# Reshaping a nanobody against the NrdR ATP-cone domain

The target is the ATP-cone domain of the transcriptional repressor NrdR from Bifidobacterium animalis subsp. lactis.

Target sequence: LLVKKRSGNVEQFDRNKVIAGVRKACQGRPIHEDDLKRLGQQVEEDLRARGVAQVPSDEVGKAILRPLKDLDEVAYLRFASVYQNFEDLED

Starting nanobody, numbered sequentially along the chain: QVQLVESGGGVVQTGDSLMLSCTVSGHISSDYDAGWFRQTPRKQREFVAAIAWFLDFVIYGNSVKGRFTVSRDNAKNMVYLRMNSLKPEDTAVYFCAVLVNPFQPLRSPETYDYWGQGTQVTVSS

In silico complex, binder last:
């Protein structure tokens, strides 16, 4: 499974990058590493279930939103504020 | 302890392209977010573009969407702004900025921790 960035660069999907990014969004939150690993697995399973060889990086970010919101709403809002222009929405 | 130096500004004609560079140096890990802002003497500092450390997600201001591209080179610790189809309205001092704790609002200048001194871009009609 490949990820195509907005720059045009293509790299292999790496669950550990998803986990590392989400871990940073969870800074200061009472989140266990097992929860982060489970989230990374859920995101990978979602993306691979689409049956495509390549996904845009925007779709990787979108795939994180629901599992992250279910895990910790504060971390979700931090993540969403960067990638969805969430300042215009109250949730 | 972190320093940002912009380069690549200058005088160009309407329709031209220009690439700005921002060298990030000092004691900083590579997992920062970066943004570009611009300012004219009569206006507030305007958000231009940002690139997040996470998966190189990009955000553009409405006035530059489709014309400008932000990118970065982590090996060189450089952030770039490619400006195509330049207009006189793009004339401004362009600043790069860095946010060391990701996942904060990137459109707000108050979010950013470190700023460069700016580089002038002038677009003639």
């Amino acid at each position: 499974l490949l990820v195509k960035k907005r720059s045009g660069n293509v790299e292999q999907f790496d669950r550990n990058k998803v986990i590392a990014g989400v871990r940073k969004a969870c800074q200061g939150r009472p989140i266990h590493e097992d929860d982060l690993k489970r989230l990374g697995q859920q995101v990978e399973e979602d993306l691979r279930a689409r049956g495509v060889a390549q996904v845009p990086s925007d779709e990787v970010g979108k795939a994180i939103l629901r599992p992250l919101k279910d895990l910790d709403e504060v971390a979700y809002l931090r993540f969403a504020s960067v990638y969805q222009n969430f300042e215009d929405l109250e949730d | 302890q972190v320093q940002l130096v912009e380069s690549g500004g200058g005088v160009v004609q309407t329709g031209d392209s220009l690439m700005l560079s921002c060298t990030v140096s000092g004691h900083i890990s590579s997992d920062y977010d970066a943004g570009w802002f611009r300012q004219t003497p009569r206006k507030q500092r305007e958000f231009v573009a940002a690139i997040a450390w996470f998966l190189d997600f990009v955000i553009y201001g409405n006035s530059v969407k489709g014309r400008f591209t932000v990118s970065r080179d982590n090996a060189k610790n450089m952030v770039y702004l490619r400006m195509n189809s330049l207009k006189p309205e793009d004339t401004a001092v362009y600043f790069c900025a860095v946010l060391v704790n990701p996942f904060q609002p990137l459109r707000s200048p108050e979010t950013y921790d470190y700023w460069g001194q700016g580089t002038q871009v002038t677009v003639s009609s």

All structures and mutational effects here are computed, and none has been confirmed by experiment.

## 1. V58Y

What happens when V58Y puts an aromatic ring into the binder's CDR2 loop?

Prediction: The modelled interface is about as good as before, so the starting design stays. Tyrosine lies against target R6, as valine does. Nearby, binder F57 trades target S57 for V82, with no net benefit.

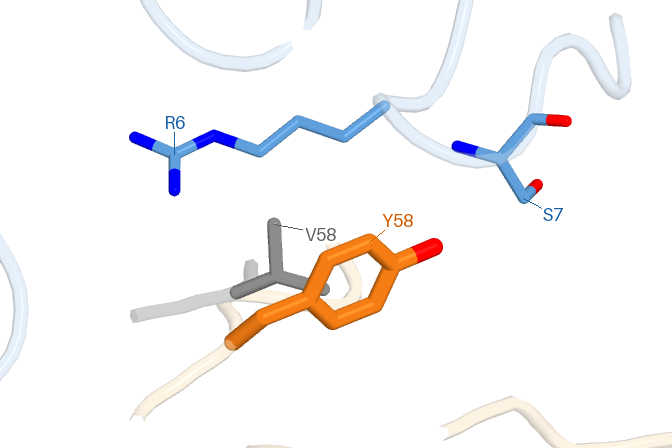
V58Y near target R6 and S7, with the old side chain gray, the new one orange and target residues blue. These views use one predicted model apiece and draw its polar contacts as dashes; the text counts only contacts that most of the models share.

## 2. D31F/A52M

How does the binder respond to larger, hydrophobic side chains in CDR1 and CDR2, with D31F/A52M?

Prediction: It is expected to be a weaker binder, and both mutations are dropped. Originally, D31 forms a salt bridge with target K24, while A52 grazes target V82. The mutant cannot be placed reliably on the target. Lost charge pairing or added bulk could be responsible.

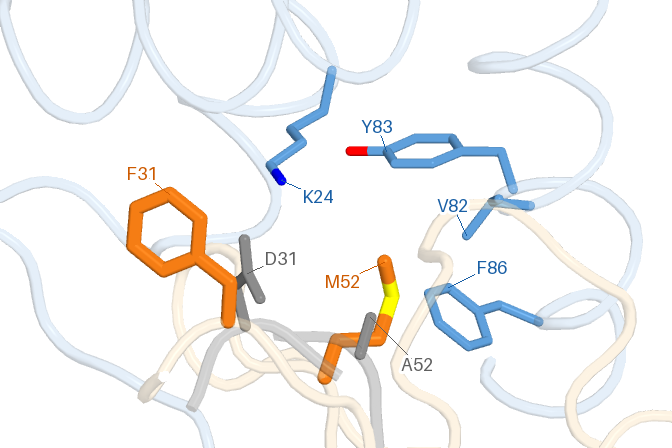
D31F/A52M with target K24, V82, Y83 and F86.

## 3. I59K/L106I

What does I59K/L106I do, adding a charge to CDR2 and moving a side-chain branch in CDR3?

Prediction: Computed affinity hardly changes, and the starting design remains. Both original residues touch target V82. In the mutant, K59 rests against target N85 instead and I106 has no consistent partner, so the new contact may offset the losses.

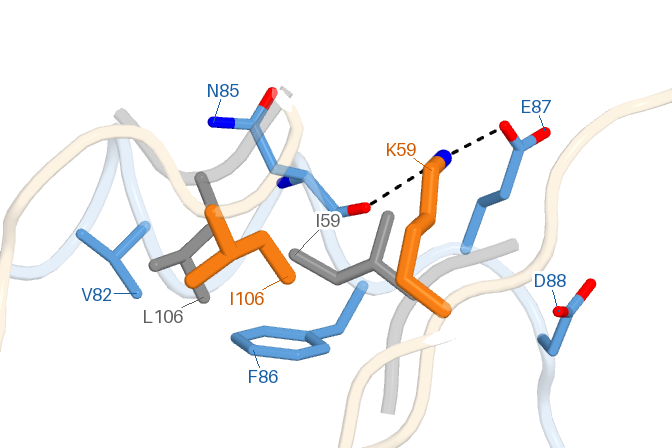
I59K/L106I near target V82, N85 and F86.

## 4. W53D/V58T

Does a more polar CDR2, made by W53D/V58T, help or hurt?

Prediction: The pair is predicted to destabilize the complex and is discarded. W53 covers target A20, G21 and K24 on a helix, and V58 meets target R6, but the mutant has no dependable binding position. A short, charged aspartate is probably a poor substitute for tryptophan's broad ring, although V58T may contribute.

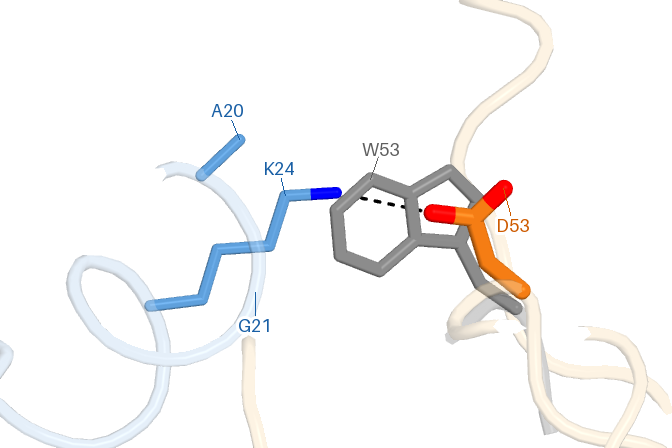
W53D beside target A20, G21 and K24.

## 5. V58L

What if V58L lengthens this CDR2 side chain while keeping it aliphatic?

Prediction: Expected binding strength is about the same, so valine stays. Leucine touches target R6, as valine and tyrosine do, suggesting that this contact needs no exact shape.

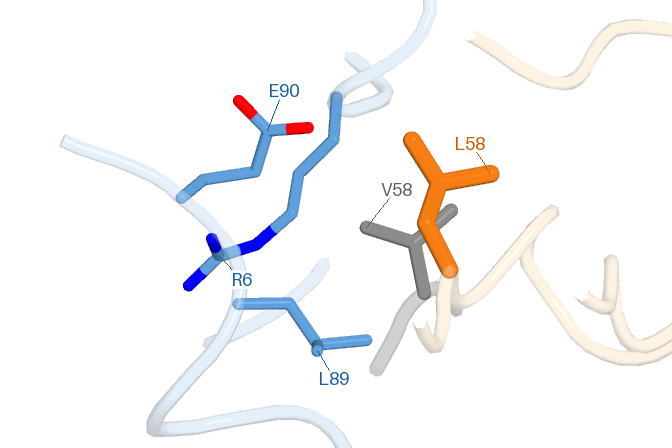
V58L near target R6, L89 and E90.

## 6. D31Y

What is the effect of D31Y alone in CDR1?

Prediction: The modelled interface deteriorates, and aspartate is retained. Tyrosine cannot reproduce the salt bridge to target K24, and the mutant's placement becomes uncertain. Together with D31F/A52M, this suggests that a small acid suits this spot better than an aromatic ring.

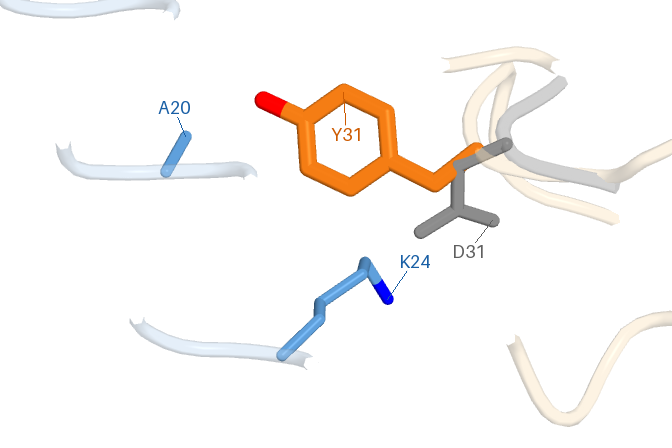
D31Y beside target A20 and K24.

## 7. D56E/F57P

How does CDR2 fare with a longer acid and a proline, D56E/F57P?

Prediction: Modelled affinity increases, making this the best design so far. E56 preserves the salt bridge to K5 on a target strand. F57 lies against target S57, G61 and Y83, whereas P57 has no lasting contact, so the contacts do not explain the gain. Proline may stiffen the loop in a useful shape, but neither mutation is tested alone.

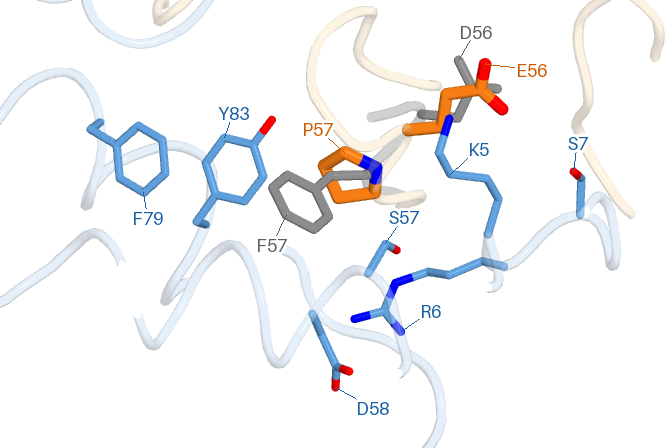
D56E/F57P with target K5, S57 and Y83.

## 8. E56W/P102Y

What follows when E56W/P102Y places large rings in CDR2 and CDR3?

Prediction: The mutant is expected to be a much weaker binder and is set aside. Beforehand, E56 pairs with target K5 and P102 rests on target K24; afterwards, no reliable arrangement emerges. Tryptophan removes a complementary charge, and tyrosine replaces a compact, rigid residue. Either could do the damage.

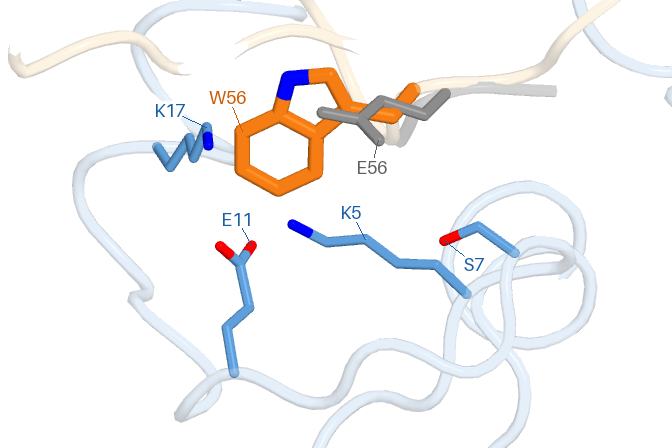
E56W near target K5, S7, E11 and K17.

## 9. P102L/F103L

What do adjacent leucines in CDR3, P102L/F103L, do?

Prediction: They are predicted to stabilize the complex, and both are carried forward. Position 102 moves from target K24 to Q27 in a loop. L103 keeps phenylalanine's contacts with target K24, A25, F79 and V82, gives up R78, and adds a backbone-to-backbone hydrogen bond with K24. The smaller side chain may let the main chains approach.

Elsewhere, binder F54 gains target Y83 and binder L55 gains target S57. Binder D31 loses its salt bridge to target K24, so that pairing appears dispensable here.

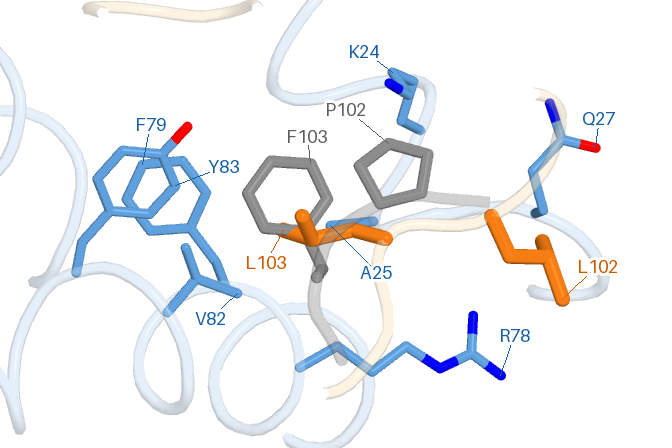
P102L/F103L with target K24, A25, Q27, F79 and V82.

## 10. I59F

Does an aromatic residue in CDR2, introduced by I59F, change the outcome?

Prediction: The modelled interface improves, and F59 joins the best design so far. I59 has no regular partner at this stage, while phenylalanine reaches target V82, plausibly covering more of that hydrophobic helix residue. Binder P57 also picks up target F86, and binder L102 meets target R78.

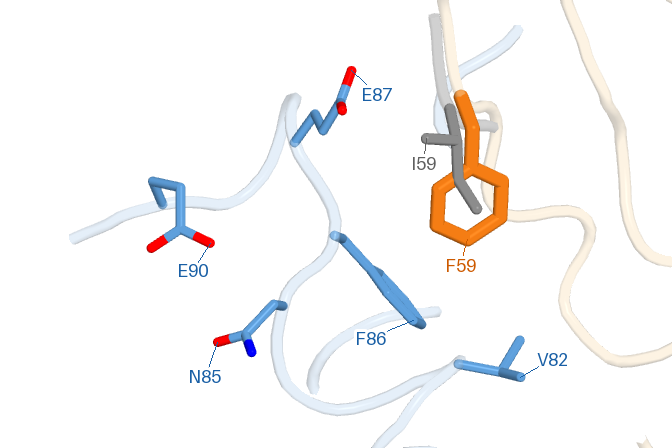
I59F near target V82, N85 and F86.

## 11. L99I/D113N

What comes of the conservative CDR3 pair L99I/D113N?

Prediction: Computed affinity increases, and both mutations are kept. L99 only brushes target K24, and neither I99 nor either residue at 113 holds a target contact. Binder L106, however, regains target V82. The benefit may be indirect, through loop shape or the removal of a negative charge.

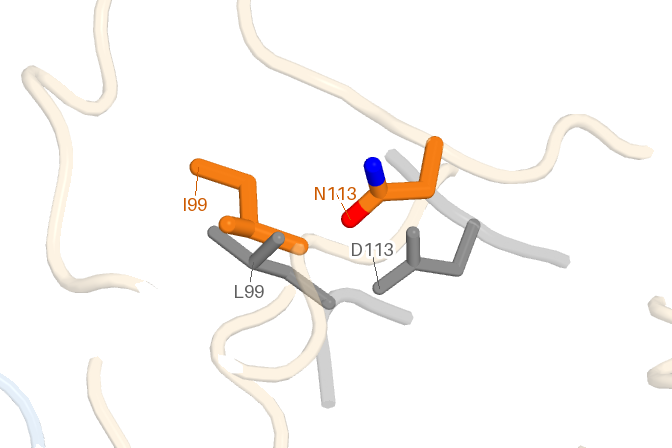
L99I/D113N, with no target residue close enough to draw.

## 12. P57D/L106Y

How does P57D/L106Y, with an acid in CDR2 and a ring in CDR3, compare?

Prediction: It is predicted to destabilize the complex severely and is rejected. P57 sits against target Y83 and F86, whereas aspartate only skims target S57 and Y83. Y106 still touches target V82, but binder F59 no longer does. Target Y83 also loses its contact with binder L55 and its hydrogen bond to the binder's F54 backbone. A charge in place of proline may unsettle CDR2 on this aromatic patch, though the larger Y106 could share the blame.

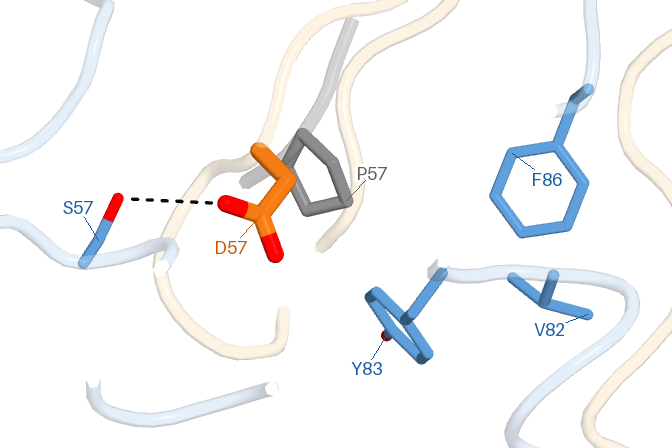
P57D near target S57, V82, Y83 and F86.

## 13. N101D/L102E/L103V

What happens when N101D/L102E/L103V makes CDR3 more acidic and trims a side chain?

Prediction: This mutant is expected to be a stronger binder and becomes the best design so far. D101, like asparagine, only grazes target K24 and Q27. Position 102 switches from target R78 to Q27. V103 retains target K24 and A25 but loses the backbone hydrogen bond and the packing against target F79, V82 and Y83.

These thinner contacts do not account for the gain. The acids may complement the positive charge of target K24 and R78, but no single mutation can be credited.

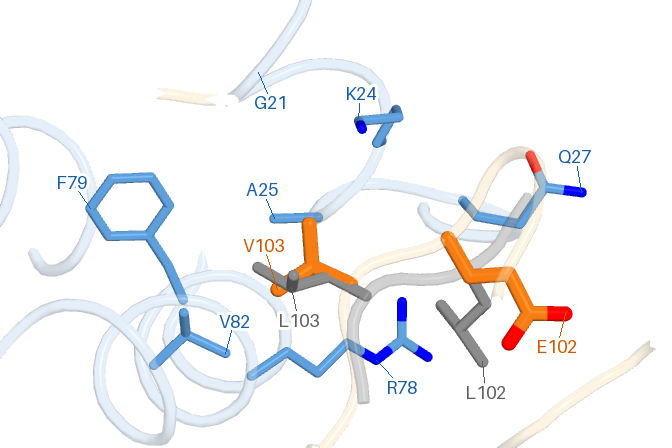
L102E/L103V with target K24, A25, Q27 and R78.

## 14. L55I/D101V

What is the result of beta-branched residues in CDR2 and CDR3, L55I/D101V?

Prediction: Modelled affinity decreases, so neither is adopted. I55 keeps leucine's contacts with target S57, V60 and Y83 but misses F86, while position 101 stays marginal. The F54 backbone hydrogen bond to target Y83 disappears, as does a salt bridge from binder D33 to target K24. New contacts from binder A52 and E56 to target Y83 and S7, respectively, do not appear to compensate. Altered packing and the lost charge are both plausible causes.

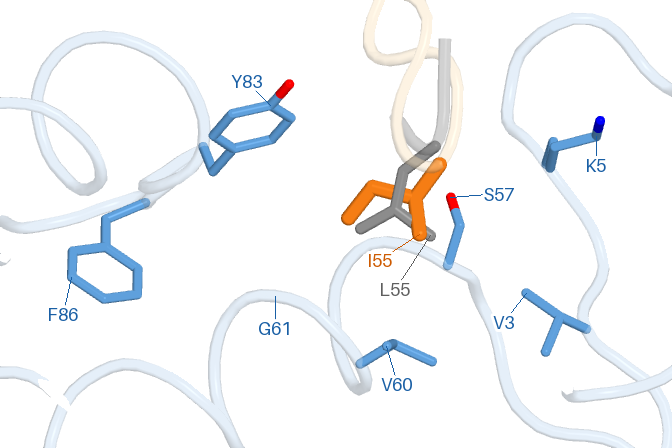
L55I among target S57, V60, Y83 and F86.

## 15. Y32G/P57N

How do CDR1 and CDR2 respond to Y32G/P57N?

Prediction: The modelled interface deteriorates, leaving the best design so far unchanged. Position 32 scarcely reaches target K24 either way. N57 keeps target Y83 and hydrogen-bonds to the target V82 backbone, but lacks proline's contact with target F86. Binder A52 and V103 gain target Y83 and R78, respectively. Both mutations may loosen their loops, at a cost exceeding these gains.

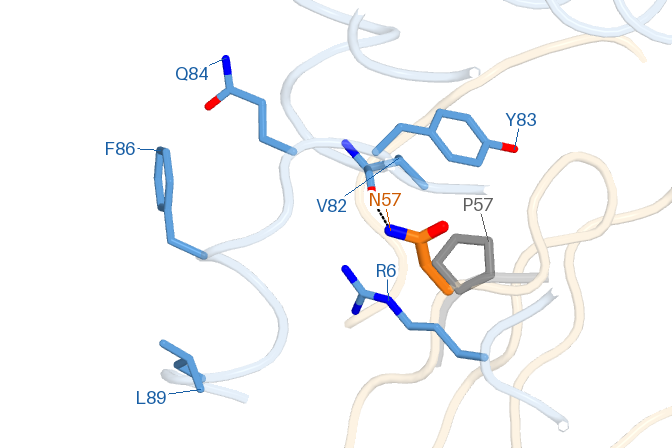
P57N beside target V82, Y83 and F86.

## 16. F59I

What if F59I restores the original CDR2 isoleucine?

Prediction: Computed affinity is essentially unchanged, and F59 stays. The contact with target V82 disappears without an evident penalty, although I59F is favorable in mutant 10. The ring's value seems to depend on the surrounding sequence, which now differs in CDR3.

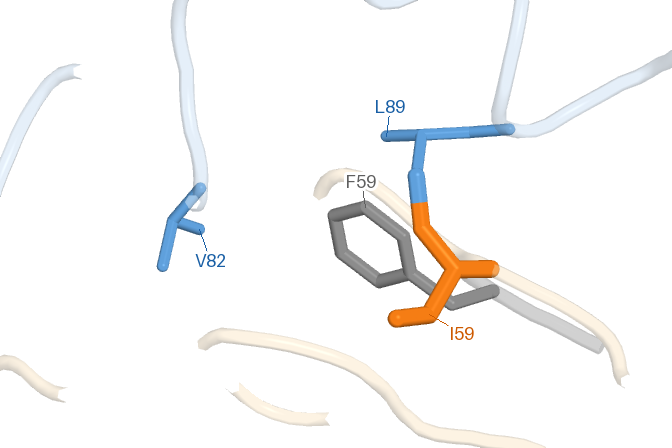
F59I near target V82 and L89.

## 17. A52Y/E102D

What does A52Y/E102D do by enlarging a CDR2 residue and shortening a CDR3 acid?

Prediction: Expected affinity decreases sharply, and the pair is dropped. Y52 presses against target V82, which alanine only brushes, while D102 loses glutamate's packing against target Q27. The binder shifts on the target, and its L106 leaves target V82. Tyrosine may act as a wedge, although the shorter acid could also matter.

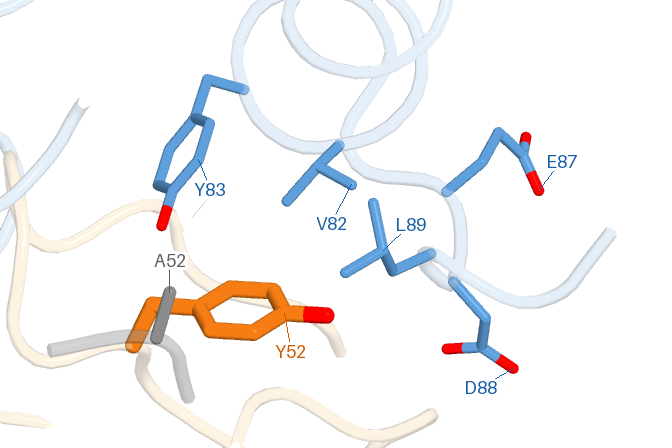
A52Y near target V82, Y83 and L89.

## 18. F54V/V58F

What happens if F54V/V58F swaps a large and a small side chain within CDR2?

Prediction: The modelled complex is about equally stable, and the swap is not kept. F54 contacts target K17, V18, G21, I64, F79 and Y83; valine retains only Y83, including the backbone hydrogen bond. Position 58 moves from target L89 to R6 and S7. Binder A52 gains target Y83, while binder D33 loses its salt bridge to target K24. The gains may offset the losses, but the contacts do not clearly explain such tolerance.

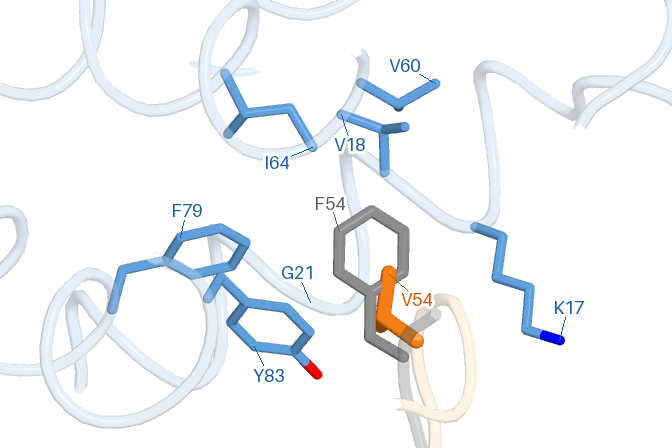
F54V among target K17, V18, G21, I64, F79 and Y83.

## 19. D101P/V103A

How does CDR3 fare with a proline and a smaller side chain, D101P/V103A?

Prediction: The modelled interface deteriorates greatly, so both are rejected. P101 remains at the fringe of target K24, without aspartate's negative charge. A103 keeps target K24 but loses A25, and binder L106 parts from target V82. Proline may distort the loop, or alanine may be too small to support it.

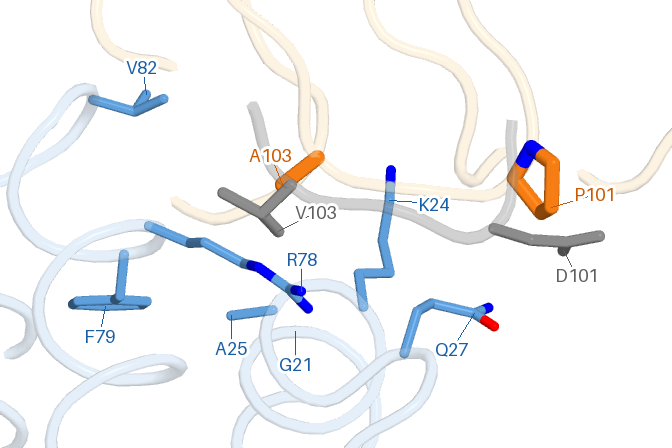
D101P/V103A with target K24, A25, Q27 and V82.

## The resulting design and what the target favors

Mutant 13 is the best overall and is predicted to bind far more strongly than the starting nanobody. It carries D56E/F57P/I59F/L99I/N101D/P102E/F103V/D113N.

Final sequence: QVQLVESGGGVVQTGDSLMLSCTVSGHISSDYDAGWFRQTPRKQREFVAAIAWFLEPVFYGNSVKGRFTVSRDNAKNMVYLRMNSLKPEDTAVYFCAVIVDEVQPLRSPETYNYWGQGTQVTVSS

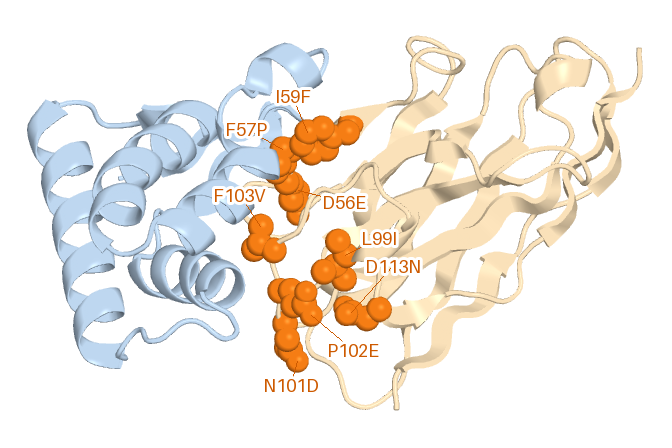
The final complex, with the target pale blue, the binder pale orange and side chains that differ from the start as orange spheres.

The predictions favor a largely hydrophobic CDR2 laid across the target's helices. Binder W53 covers target K17 and A20, F54 reaches toward target V18, I64 and F79, and L55 and P57 share target Y83 and F86. The hydrogen bond from the backbone at 54 to target Y83 looks worth preserving, since both mutants that specifically lose it fare worse. Position 58 accepts several hydrophobic side chains, and a ring at 59 helps in only some sequence contexts.

Around this patch, the favored designs offer acids to the target's lysines: E56 to target K5 and D33 to target K24, which also hydrogen-bonds to the binder's D31 backbone. In CDR3, they combine acids at 101 and 102 with a medium aliphatic residue at 103 against target K24 and A25. Binder P105 and L106 cover target S81 and V82.

The predictions disfavor mutants with aromatics at binder positions 31 or 56, bulk at 52, aspartate at 53, a polar replacement for P57, or valine or proline in place of D101. Apart from D31Y, these warnings come from combined mutations, so each is a lead to test individually.